The site on this target, a DUF3303 domain-containing protein from Pseudomonadota, posed a problem of mixed chemistry. It was a largely helical surface where acidic side chains lay among small polar and hydrophobic ones. An antibody Fv had to cover the hydrophobic patches without leaving the neighboring carboxylates short of partners.

Target sequence: MYFFAEHRHTGATCFSKDESKTVLFDNLITEANEHGVKIHQFLKCAPEHRFFFVLEAEDYQAIHNFFQQVFTLGDIEIVPAISAL

Starting Fv: VH: EVQLQESGPSLVKPSQTLSLTCSVTGDSITSGEWSWIRKFPGNKLEYMGYINQNGKILYHPSLKSRISITRDTSKNQHYLQLSSVTTEDTATYYCANRLGRYWGEGTLVTVSA VL: DIVLTQSPATLSVTPGDSVSLSCRASQSVVTNLHWYQQKSHESPRLLIKYASQSLSGIPSRFSGSGSGTDFTLSINSVETEDFGMYFCQQRYGWPFTFGGGTKLEIK

In silico complex, binder last:
């Protein structure tokens, strides 16, 4: 299944200079396979404090487990999708 | 199979720069993430830092002013440089992949006058 | 830094005994906690990933459990090749940290 996801935080909650928190998004990249998740795209729109993901996984449980370490860093919207290609 | 091997001098004088090489076989260093870890006398392990597949680097905060991790993709090698060493930097140094599945054999580096 | 506290520091056992090693984190690491064995003159060997996940080539007598702050490595029916150091590691927060280790020694 494909999933489109968006992480959002605000200027007031931005963590871009805090390595203890930015490493958690690096963990997402490194550890995706350990959660059964394939990252097709990971795009950062830093001025808007928004990150965008195109993901593939067997089910929502895999997506939940994948994002669990970053749940406290902002809001995550997750939308299941079908590939048109 | 992925294999890692550390190389470099086993003895370094205080105030000098410790330089180590990690040679990787069985995989390209640009397809993985690679780290340096050291084990002090007394069995304390410290994760010194890593380089990811895009070349982003994180260093342990206590080492940030004197550590450098680099790579040479043409030689499939990673490098550790630690400047201004003291006897407290005496340890066995390992290279490993970031997930901790593959480790080099380790190399003991002694810092003494 | 996230501090990992391992207990006991030393555990003396007879082959055939079953044992549990504890790792306690100073804050939640969710399940991003991993166990290593290190025998004398060897490199660390990954035994358990993500608190409880097994690995190919690791004997089934090794198992892990826990989440959040409290984690356990269990060894059912210890064998003579099992003695050595055991370390937990977290990769949830930077810097990544290791516990102080538990020495498993044979009586």
């Amino acid at each position: 299944m494909y999933f489109f996801a968006e992480h959002r935080h605000t200027g007031a909650t931005c963590f871009s200079k805090d390595e203890s928190k930015t490493v958690l998004f690096d963990n997402l990249i490194t550890e995706a396979n350990e959660h059964g998740v394939k990252i097709h795209q990971f795009l950062k729109c830093a001025p808007e404090h928004r990150f965008f993901f195109v993901l593939e996984a067997e089910d929502y449980q895999a997506i939940h487990n994948f994002f669990q370490q970053v749940f406290t860093l902002g809001d995550i919207e997750i939308v299941p999708a079908i590939s048109a290609l | 199979e992925v294999q890692l091997q550390e190389s470099g001098p086993s003895l370094v004088k205080p105030s000098q720069t410790l330089s180590l090489t990690c040679s990787v076989t069985g995989d390209s260093i640009t397809s993985g993430e690679w780290s340096w870890i050291r084990k002090f006398p007394g069995n304390k392990l410290e994760y010194m830092g890593y380089i990811n597949q895009n070349g982003k680097i994180l260093y342990h905060p206590s080492l940030k002013s004197r550590i450098s991790i680099t790579r040479d993709t043409s030689k499939n090698q990673h490098y550790l440089q630690l400047s201004s060493v003291t006897t407290e930097d005496t340890a066995t140094y390992y290279c490993a992949n970031r997930l901790g599945r593959y480790w080099g054999e380790g190399t003991l580096v002694t810092v003494s006058a | 830094d996230i501090v990992l506290t391992q207990s006991p520091a030393t555990l003396s056992v007879t082959p055939g005994d079953s044992v549990s090693l504890s790792c306690r984190a100073s804050q939640s690491v969710v399940t991003n906690l991993h166990w290593y064995q290190q025998k004398s003159h060897e490199s660390p060997r990954l035994l358990i990933k993500y608190a409880s996940q097994s690995l190919s080539g690791i004997p089934s007598r090794f198992s892990g459990s826990g989440s959040g702050t409290d984690f356990t490595l269990s060894i059912n029916s210890v064998e003579t090749e099992d003695f050595g150091m055991y370390f937990c590691q977290q990769r949830y927060g930077w810097p990544f940290t290791f516990g102080g280790g538990t020495k498993l020694e044979i009586k």

All structures and binding outcomes here were computed, and none was measured in an experiment. Binder residues carry the prefix H: for the heavy chain or L: for the light chain, and target residues have no prefix. Numbering runs sequentially along each chain.

In the starting model, the heavy chain met E19, V23, D26, N27, T30 and E34, while the light chain reached E31, E34 and Q68.

## Mutant 1: H:Y50H

The edit H:Y50H left the predicted hold on the target far looser than that of the starting design. The tyrosine, in CDR-H2, had only grazed V23, yet histidine gave no reliable model of the complex. So light a contact did not explain the loss, though the larger ring may have supported the surrounding loops.

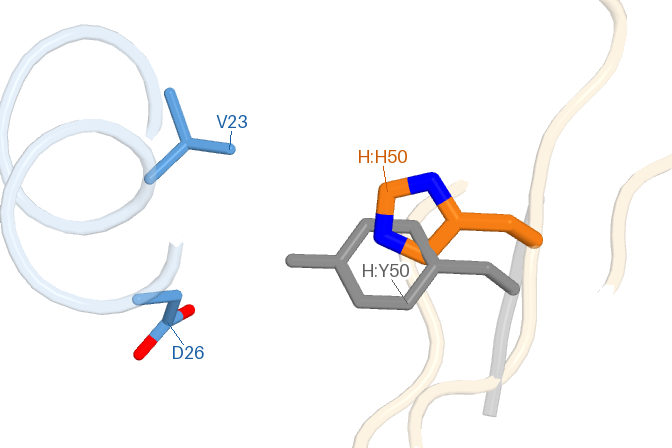
H:Y50H near V23 and D26, with the old side chain in gray, the new one in orange and target residues in blue. Dashes in these pictures mark polar contacts in a single prediction; some don't hold up in repeat predictions, and the text doesn't count them.

## Mutant 2: H:Y50T

For H:Y50T, predicted binding was lower. Threonine gave up the glancing contact with V23 and found no consistent replacement. Both substitutes were shorter than tyrosine, which suggested that its reach or bulk mattered, and tyrosine stayed.

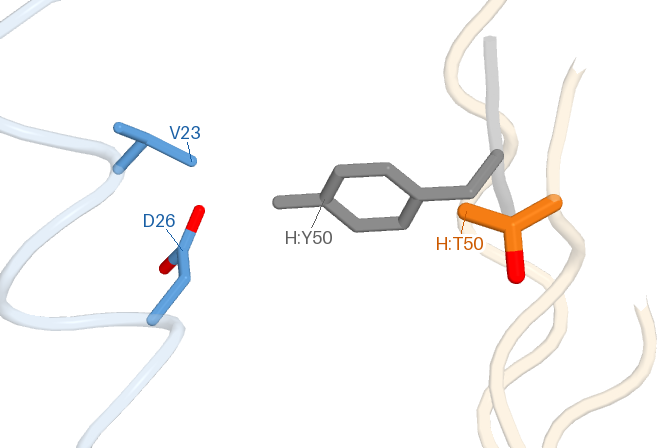
H:Y50T with target residues V23 and D26.

## Mutant 3: H:L99K

When it came to H:L99K, modelled binding stayed about where it was. The CDR-H3 leucine had rested against E34. Lysine formed a salt bridge with that glutamate, lay against T30 and hydrogen-bonded to its backbone, while L:Y50 lost its hydrogen bond to E31. That loss, or the cost of stripping water from charged groups, may have offset the gains. Leucine was retained.

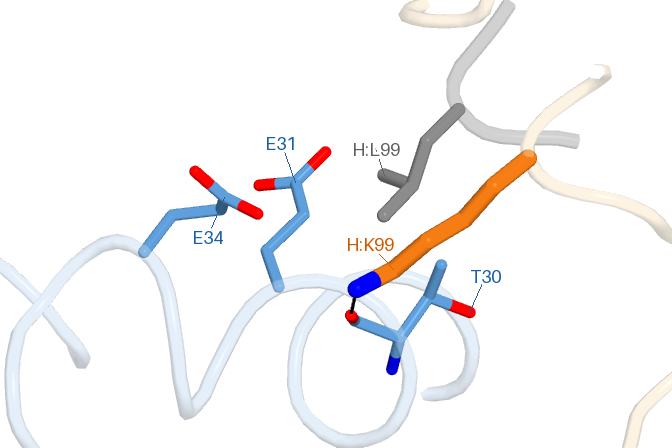
H:L99K with target residues T30, E31 and E34.

## Mutant 4: L:W94I

The prediction for L:W94I was, in short, far worse. The CDR-L3 tryptophan had merely brushed S20, but with isoleucine the complex could not be modelled with confidence. Since isoleucine is also hydrophobic, the size and flat shape of the indole were the likelier things missed.

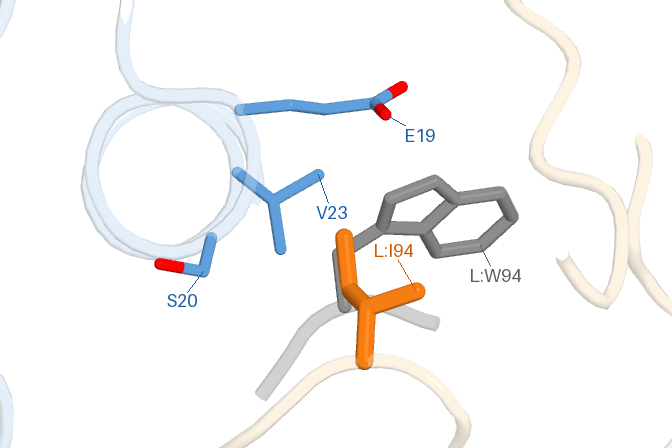
L:W94I with target residues E19, S20 and V23.

## Mutant 5: H:K56Y/L:V30K

Carrying H:K56Y/L:V30K, the Fv was predicted to be a much weaker binder than the starting design. H:K56 in CDR-H2 had formed a salt bridge with D26, and L:V30 in CDR-L1 had leaned on Q68. No dependable pose emerged for the mutant. Removing the aspartate's partner and putting a charge at a packing position were both plausible costs, but they could not be separated.

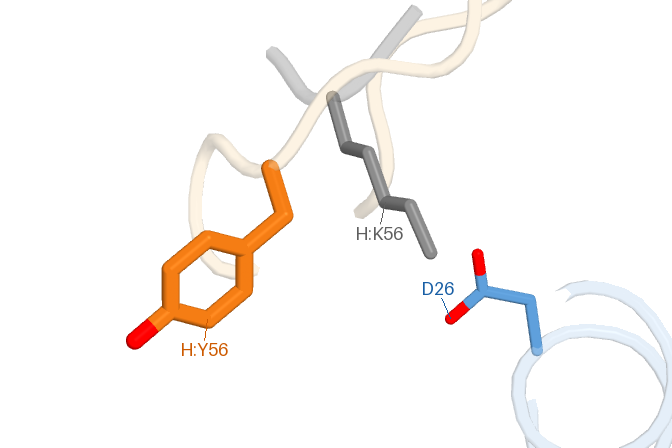
H:K56Y with target residue D26.

## Mutant 6: H:G100L

With H:G100L, the predicted hold on the target was tighter. Neither glycine nor leucine at this CDR-H3 position touched the target consistently, and L:Y50 lost its hydrogen bond to E31, so the contacts did not account for the gain. Leucine allows fewer backbone conformations than glycine and may have steadied the loop carrying H:R98 and H:L99. This became the best design so far, and later mutants inherited the edit.

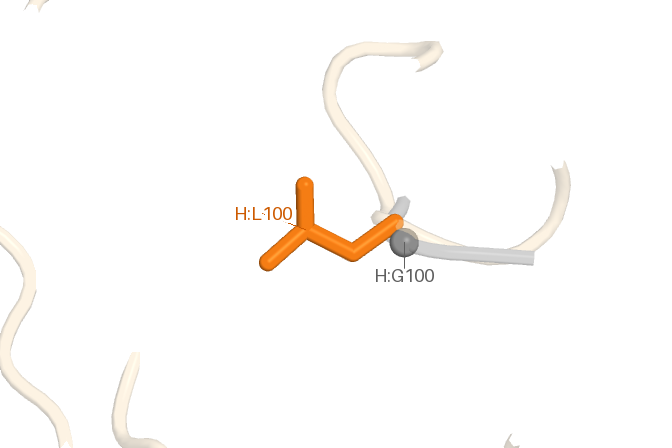
H:G100L, with no target residue close enough to be drawn.

## Mutant 7: H:R98L

For H:R98L, computed binding was about level with the best design so far. The CDR-H3 arginine had hydrogen-bonded to N27 and T30 and packed against T30, whereas leucine only skimmed E34.

The interface rearranged around it. H:E33 let go of T30 and H:Y50 left V23. Meanwhile H:N52 settled against T30, H:R101 formed a salt bridge with E34, and L:Y50 regained its bond to E31. The new contacts apparently made up for the old, and the edit was not kept.

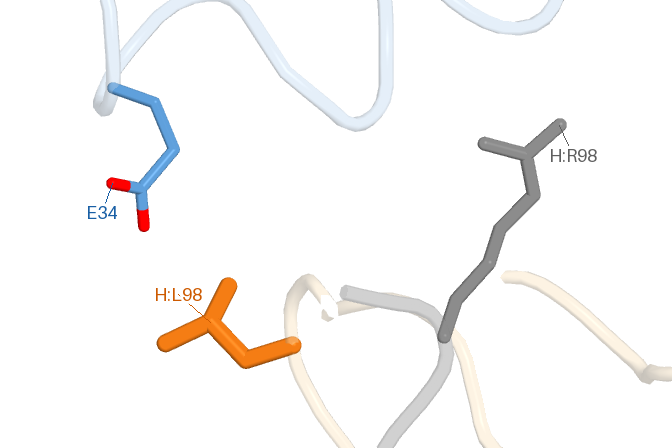
H:R98L with target residue E34, the old binder superimposed on the new pose.

## Mutant 8: H:R98K/H:L99Y

With H:R98K/H:L99Y, predicted binding got much worse. Arginine had engaged N27 and T30, and the adjacent leucine by now covered both T30 and E34. Lysine and tyrosine together yielded no trustworthy pose. Lysine offers fewer hydrogen-bond donors and tyrosine needs more room, but this pair could not show which mattered.

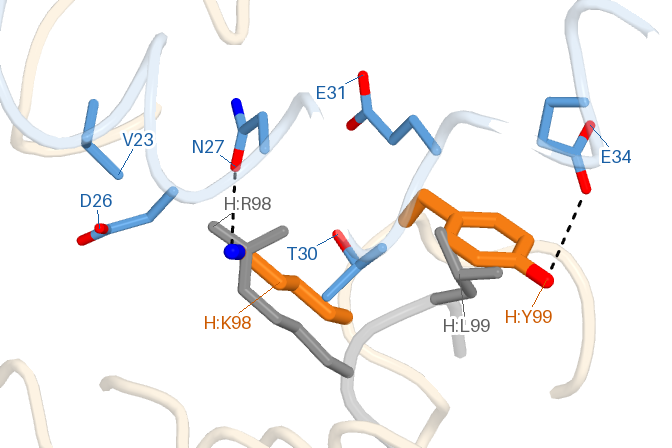
H:R98K/H:L99Y with target residues V23, D26, N27, T30, E31 and E34.

## Mutant 9: H:E33Q

In a word, the prediction for H:E33Q was worse. Glutamine at this CDR-H1 position hydrogen-bonded to T30 and packed against it just as glutamate had, so the contacts left the drop unexplained. A carboxylate may have accepted the hydrogen bond more strongly, or helped position basic residues within the binder. Glutamate stayed, despite the acidity of the site.

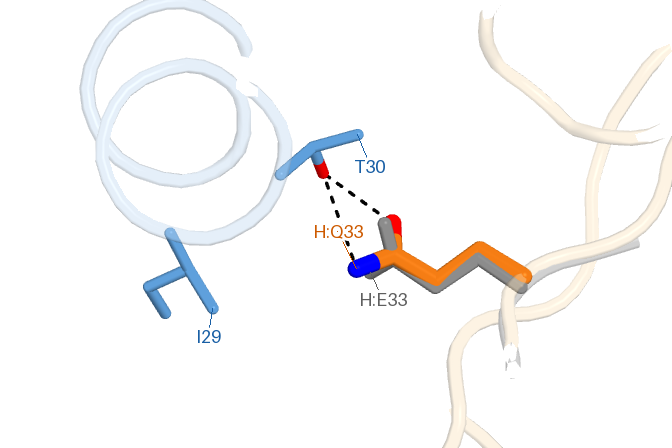
H:E33Q with target residues I29 and T30.

## Mutant 10: L:Y50H/L:Y92F

Carrying L:Y50H/L:Y92F, the Fv was expected to bind more strongly than the best design so far. In CDR-L2, histidine preserved the tyrosine's packing against E31 and E34 and added a hydrogen bond to E34. In CDR-L3, phenylalanine lay against L24 and Q69 as tyrosine had. L:R91 also gained a salt bridge with E34.

A compact hydrogen-bonding ring plausibly suited the glutamates, and a ring without a hydroxyl may have suited the leucine. Neither edit was tested alone, so the credit belonged to the pair, and both were carried forward.

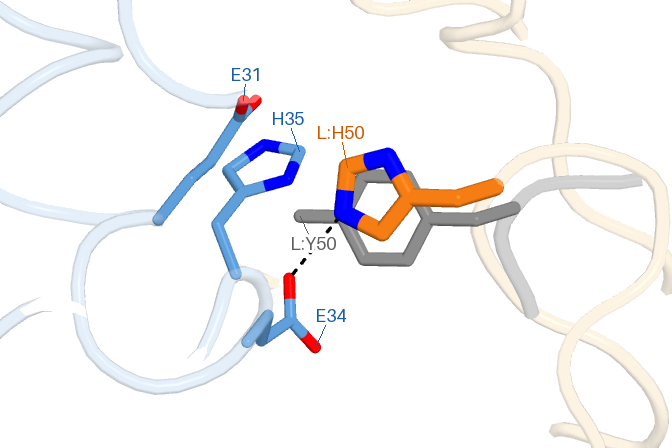
L:Y50H with target residues E31, E34 and H35.

## Mutant 11: H:R98K

The single edit H:R98K made the modelled hold on the target far looser. Arginine had lain across D26 and T30 while hydrogen-bonding to N27 and T30. Lysine kept only the contacts with T30. H:Y50 also lost its packing against D26, though L:H50 gained contact with H35.

Positive charge alone was evidently not enough, and this arrangement seemed to rely on the broad guanidinium group spanning N27 and T30. Leucine had been tolerated here in an earlier background, but with a reorganized interface. Arginine was retained.

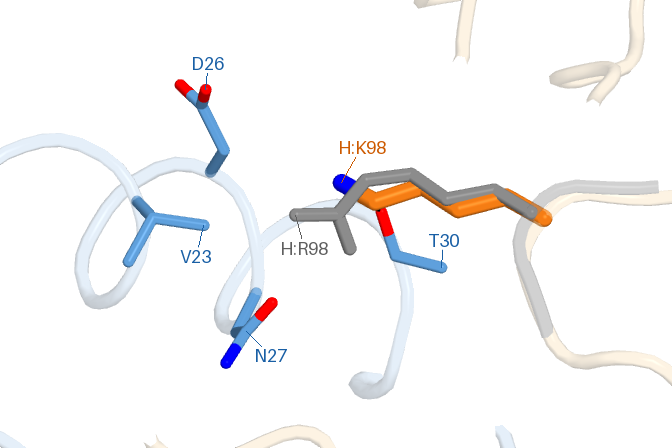
H:R98K with target residues V23, D26, N27 and T30.

## Mutant 12: H:L58F/L:F96Y

For H:L58F/L:F96Y, predicted binding was much lower. The CDR-H2 leucine had covered E19 and V23, whereas phenylalanine covered V23 and D26. In CDR-L3, tyrosine kept the phenylalanine's contact with V23 and added a hydrogen bond to N27.

Around D26, the H:K56 salt bridge and the H:Y50 packing disappeared. H:R98 paired with the aspartate instead, but the like-charged H:E33 also came close to it. H:L99 moved from E34 to E31. The added bulk near V23 may have pushed the interface out of register, although neither edit could be singled out.

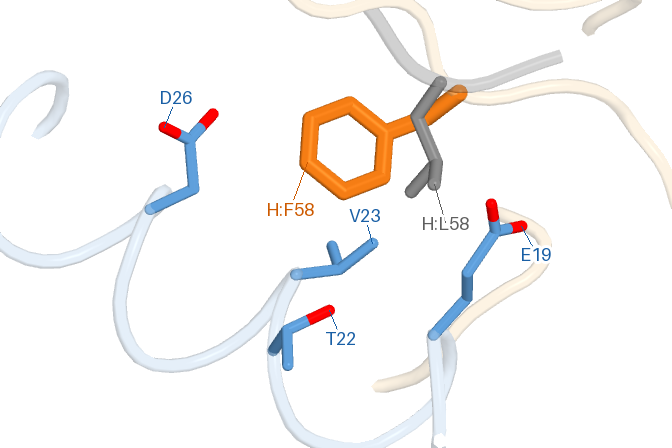
H:L58F with target residues E19, T22, V23 and D26.

## Mutant 13: H:E33H/L:N32R

When it came to H:E33H/L:N32R, computed binding fell sharply. Histidine still touched T30 but lacked the glutamate's hydrogen bond. In CDR-L1, arginine replaced the asparagine's hydrogen bond to E31 with a salt bridge, and also reached Q69, packing against it and hydrogen-bonding to it.

Elsewhere, H:L99 came off E34, L:H50 came off E31, and L:R91 lost its salt bridge with E34. The long arginine may have displaced its neighbors. However, removing H:E33 had already been costly in mutant 9, so either edit could have contributed.

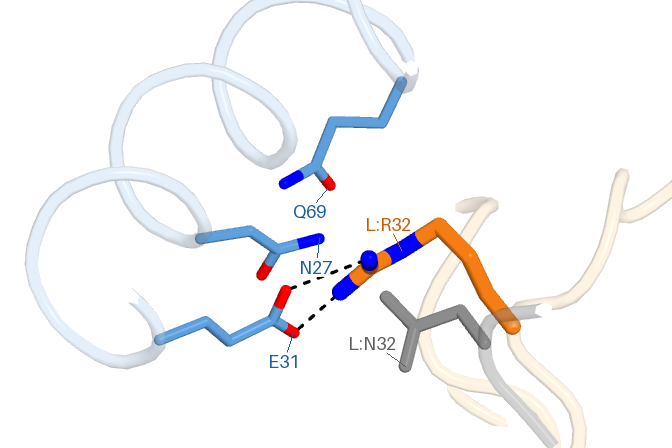
L:N32R with target residues N27, E31 and Q69.

## Mutant 14: L:W94K

Summed up, the prediction for L:W94K was far worse. In the best design so far, the tryptophan rested on V23. Lysine turned instead to E19, lying against it and forming a salt bridge. H:L58 lost E19, and H:Y50 lost both its packing and its hydrogen bond with D26, while L:H50 picked up H35.

Taken with the isoleucine result, this suggested that the large ring supported the packing around V23, a role that a flexible charged chain could not fill.

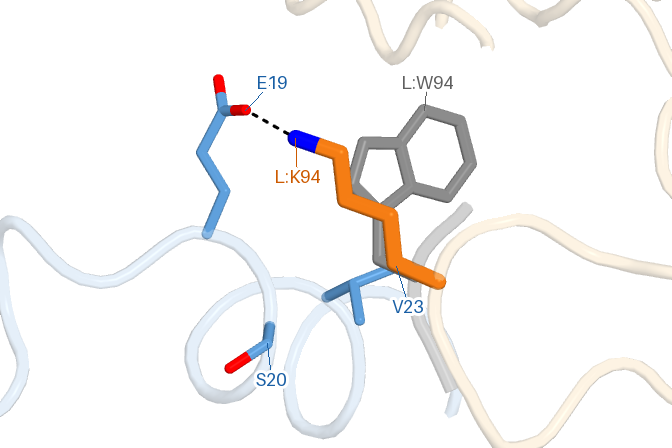
L:W94K with target residues E19, S20 and V23.

## Mutant 15: L:V30P

Carrying L:V30P, the Fv was predicted to bind about as well as the best design so far. Proline gave up the valine's contact with Q68, and L:H50 no longer packed against E34. Either these contacts contributed little or a stiffer CDR-L1 compensated. The edit was set aside.

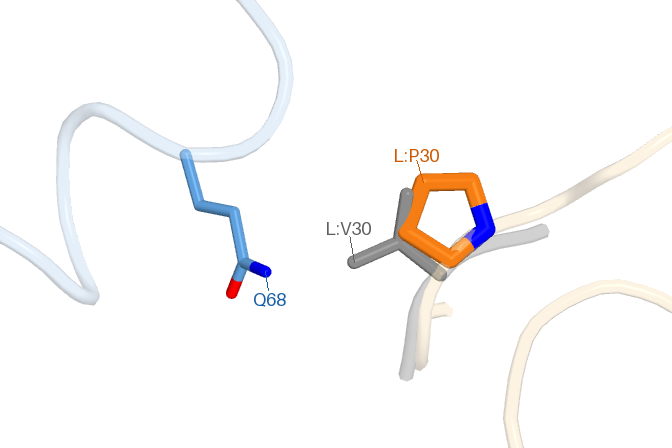
L:V30P with target residue Q68.

## Mutant 16: L:V30I

The edit L:V30I tightened the predicted hold on the target. Isoleucine maintained the contact with Q68 and extended it to the adjacent loop residue Q69. Its extra carbon probably covered more of the glutamine side chains while preserving valine's branched shape. The edit was kept.

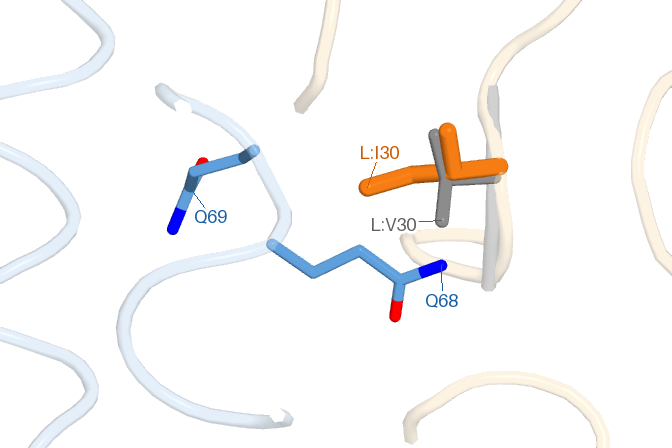
L:V30I with target residues Q68 and Q69.

## The resulting design

Mutant 16 was the best design overall, combining H:G100L/L:V30I/L:Y50H/L:Y92F. It was predicted to bind far better than the start, with a confidently modelled interface.

Final Fv: VH: EVQLQESGPSLVKPSQTLSLTCSVTGDSITSGEWSWIRKFPGNKLEYMGYINQNGKILYHPSLKSRISITRDTSKNQHYLQLSSVTTEDTATYYCANRLLRYWGEGTLVTVSA VL: DIVLTQSPATLSVTPGDSVSLSCRASQSVITNLHWYQQKSHESPRLLIKHASQSLSGIPSRFSGSGSGTDFTLSINSVETEDFGMYFCQQRFGWPFTFGGGTKLEIK

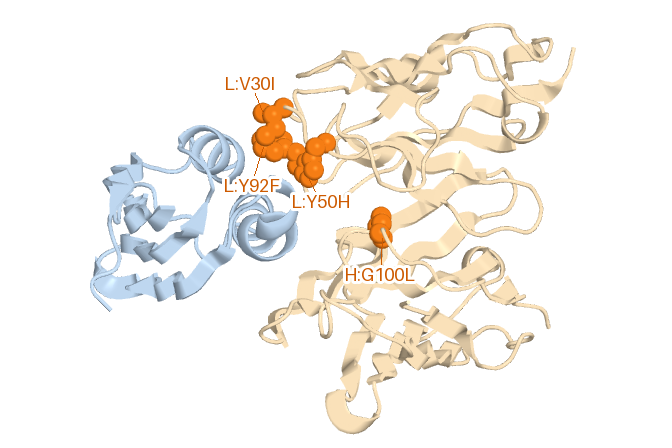
The whole final complex, with the target in pale blue, the binder in pale orange and side chains that differ from the start as orange spheres.

## What the target wants from a binder

Around V23, the predictions favored a hydrophobic cluster: large aromatics at H:Y50 and L:W94, with H:L58 and L:F96 alongside. Along the helix they favored well-placed polar groups, namely H:K56 at D26, the guanidinium of H:R98 across N27 and T30, and the carboxylate of H:E33 at T30. The support for H:K56, H:L58 and L:F96 came only from their contacts and from paired edits.

At E31 and E34, the favored design used compact hydrogen-bond donors, L:N32 and L:H50, with H:L99 for packing and framework L:K49 as a counter-charge. Toward L24, Q68 and Q69 it used nonpolar side chains, L:F92 and L:I30. Away from the target, leucine was preferred to glycine at H:100.

The predictions argued against shrinking H:Y50 or L:W94, neutralizing H:E33 or exchanging H:R98 for lysine, and they cast doubt on extra bulk beside V23. They also gave no support to adding positive charge simply because the site was acidic. The salt bridges made by H:K99, L:R32 and L:K94 each came with losses elsewhere, and none of those mutants improved predicted binding.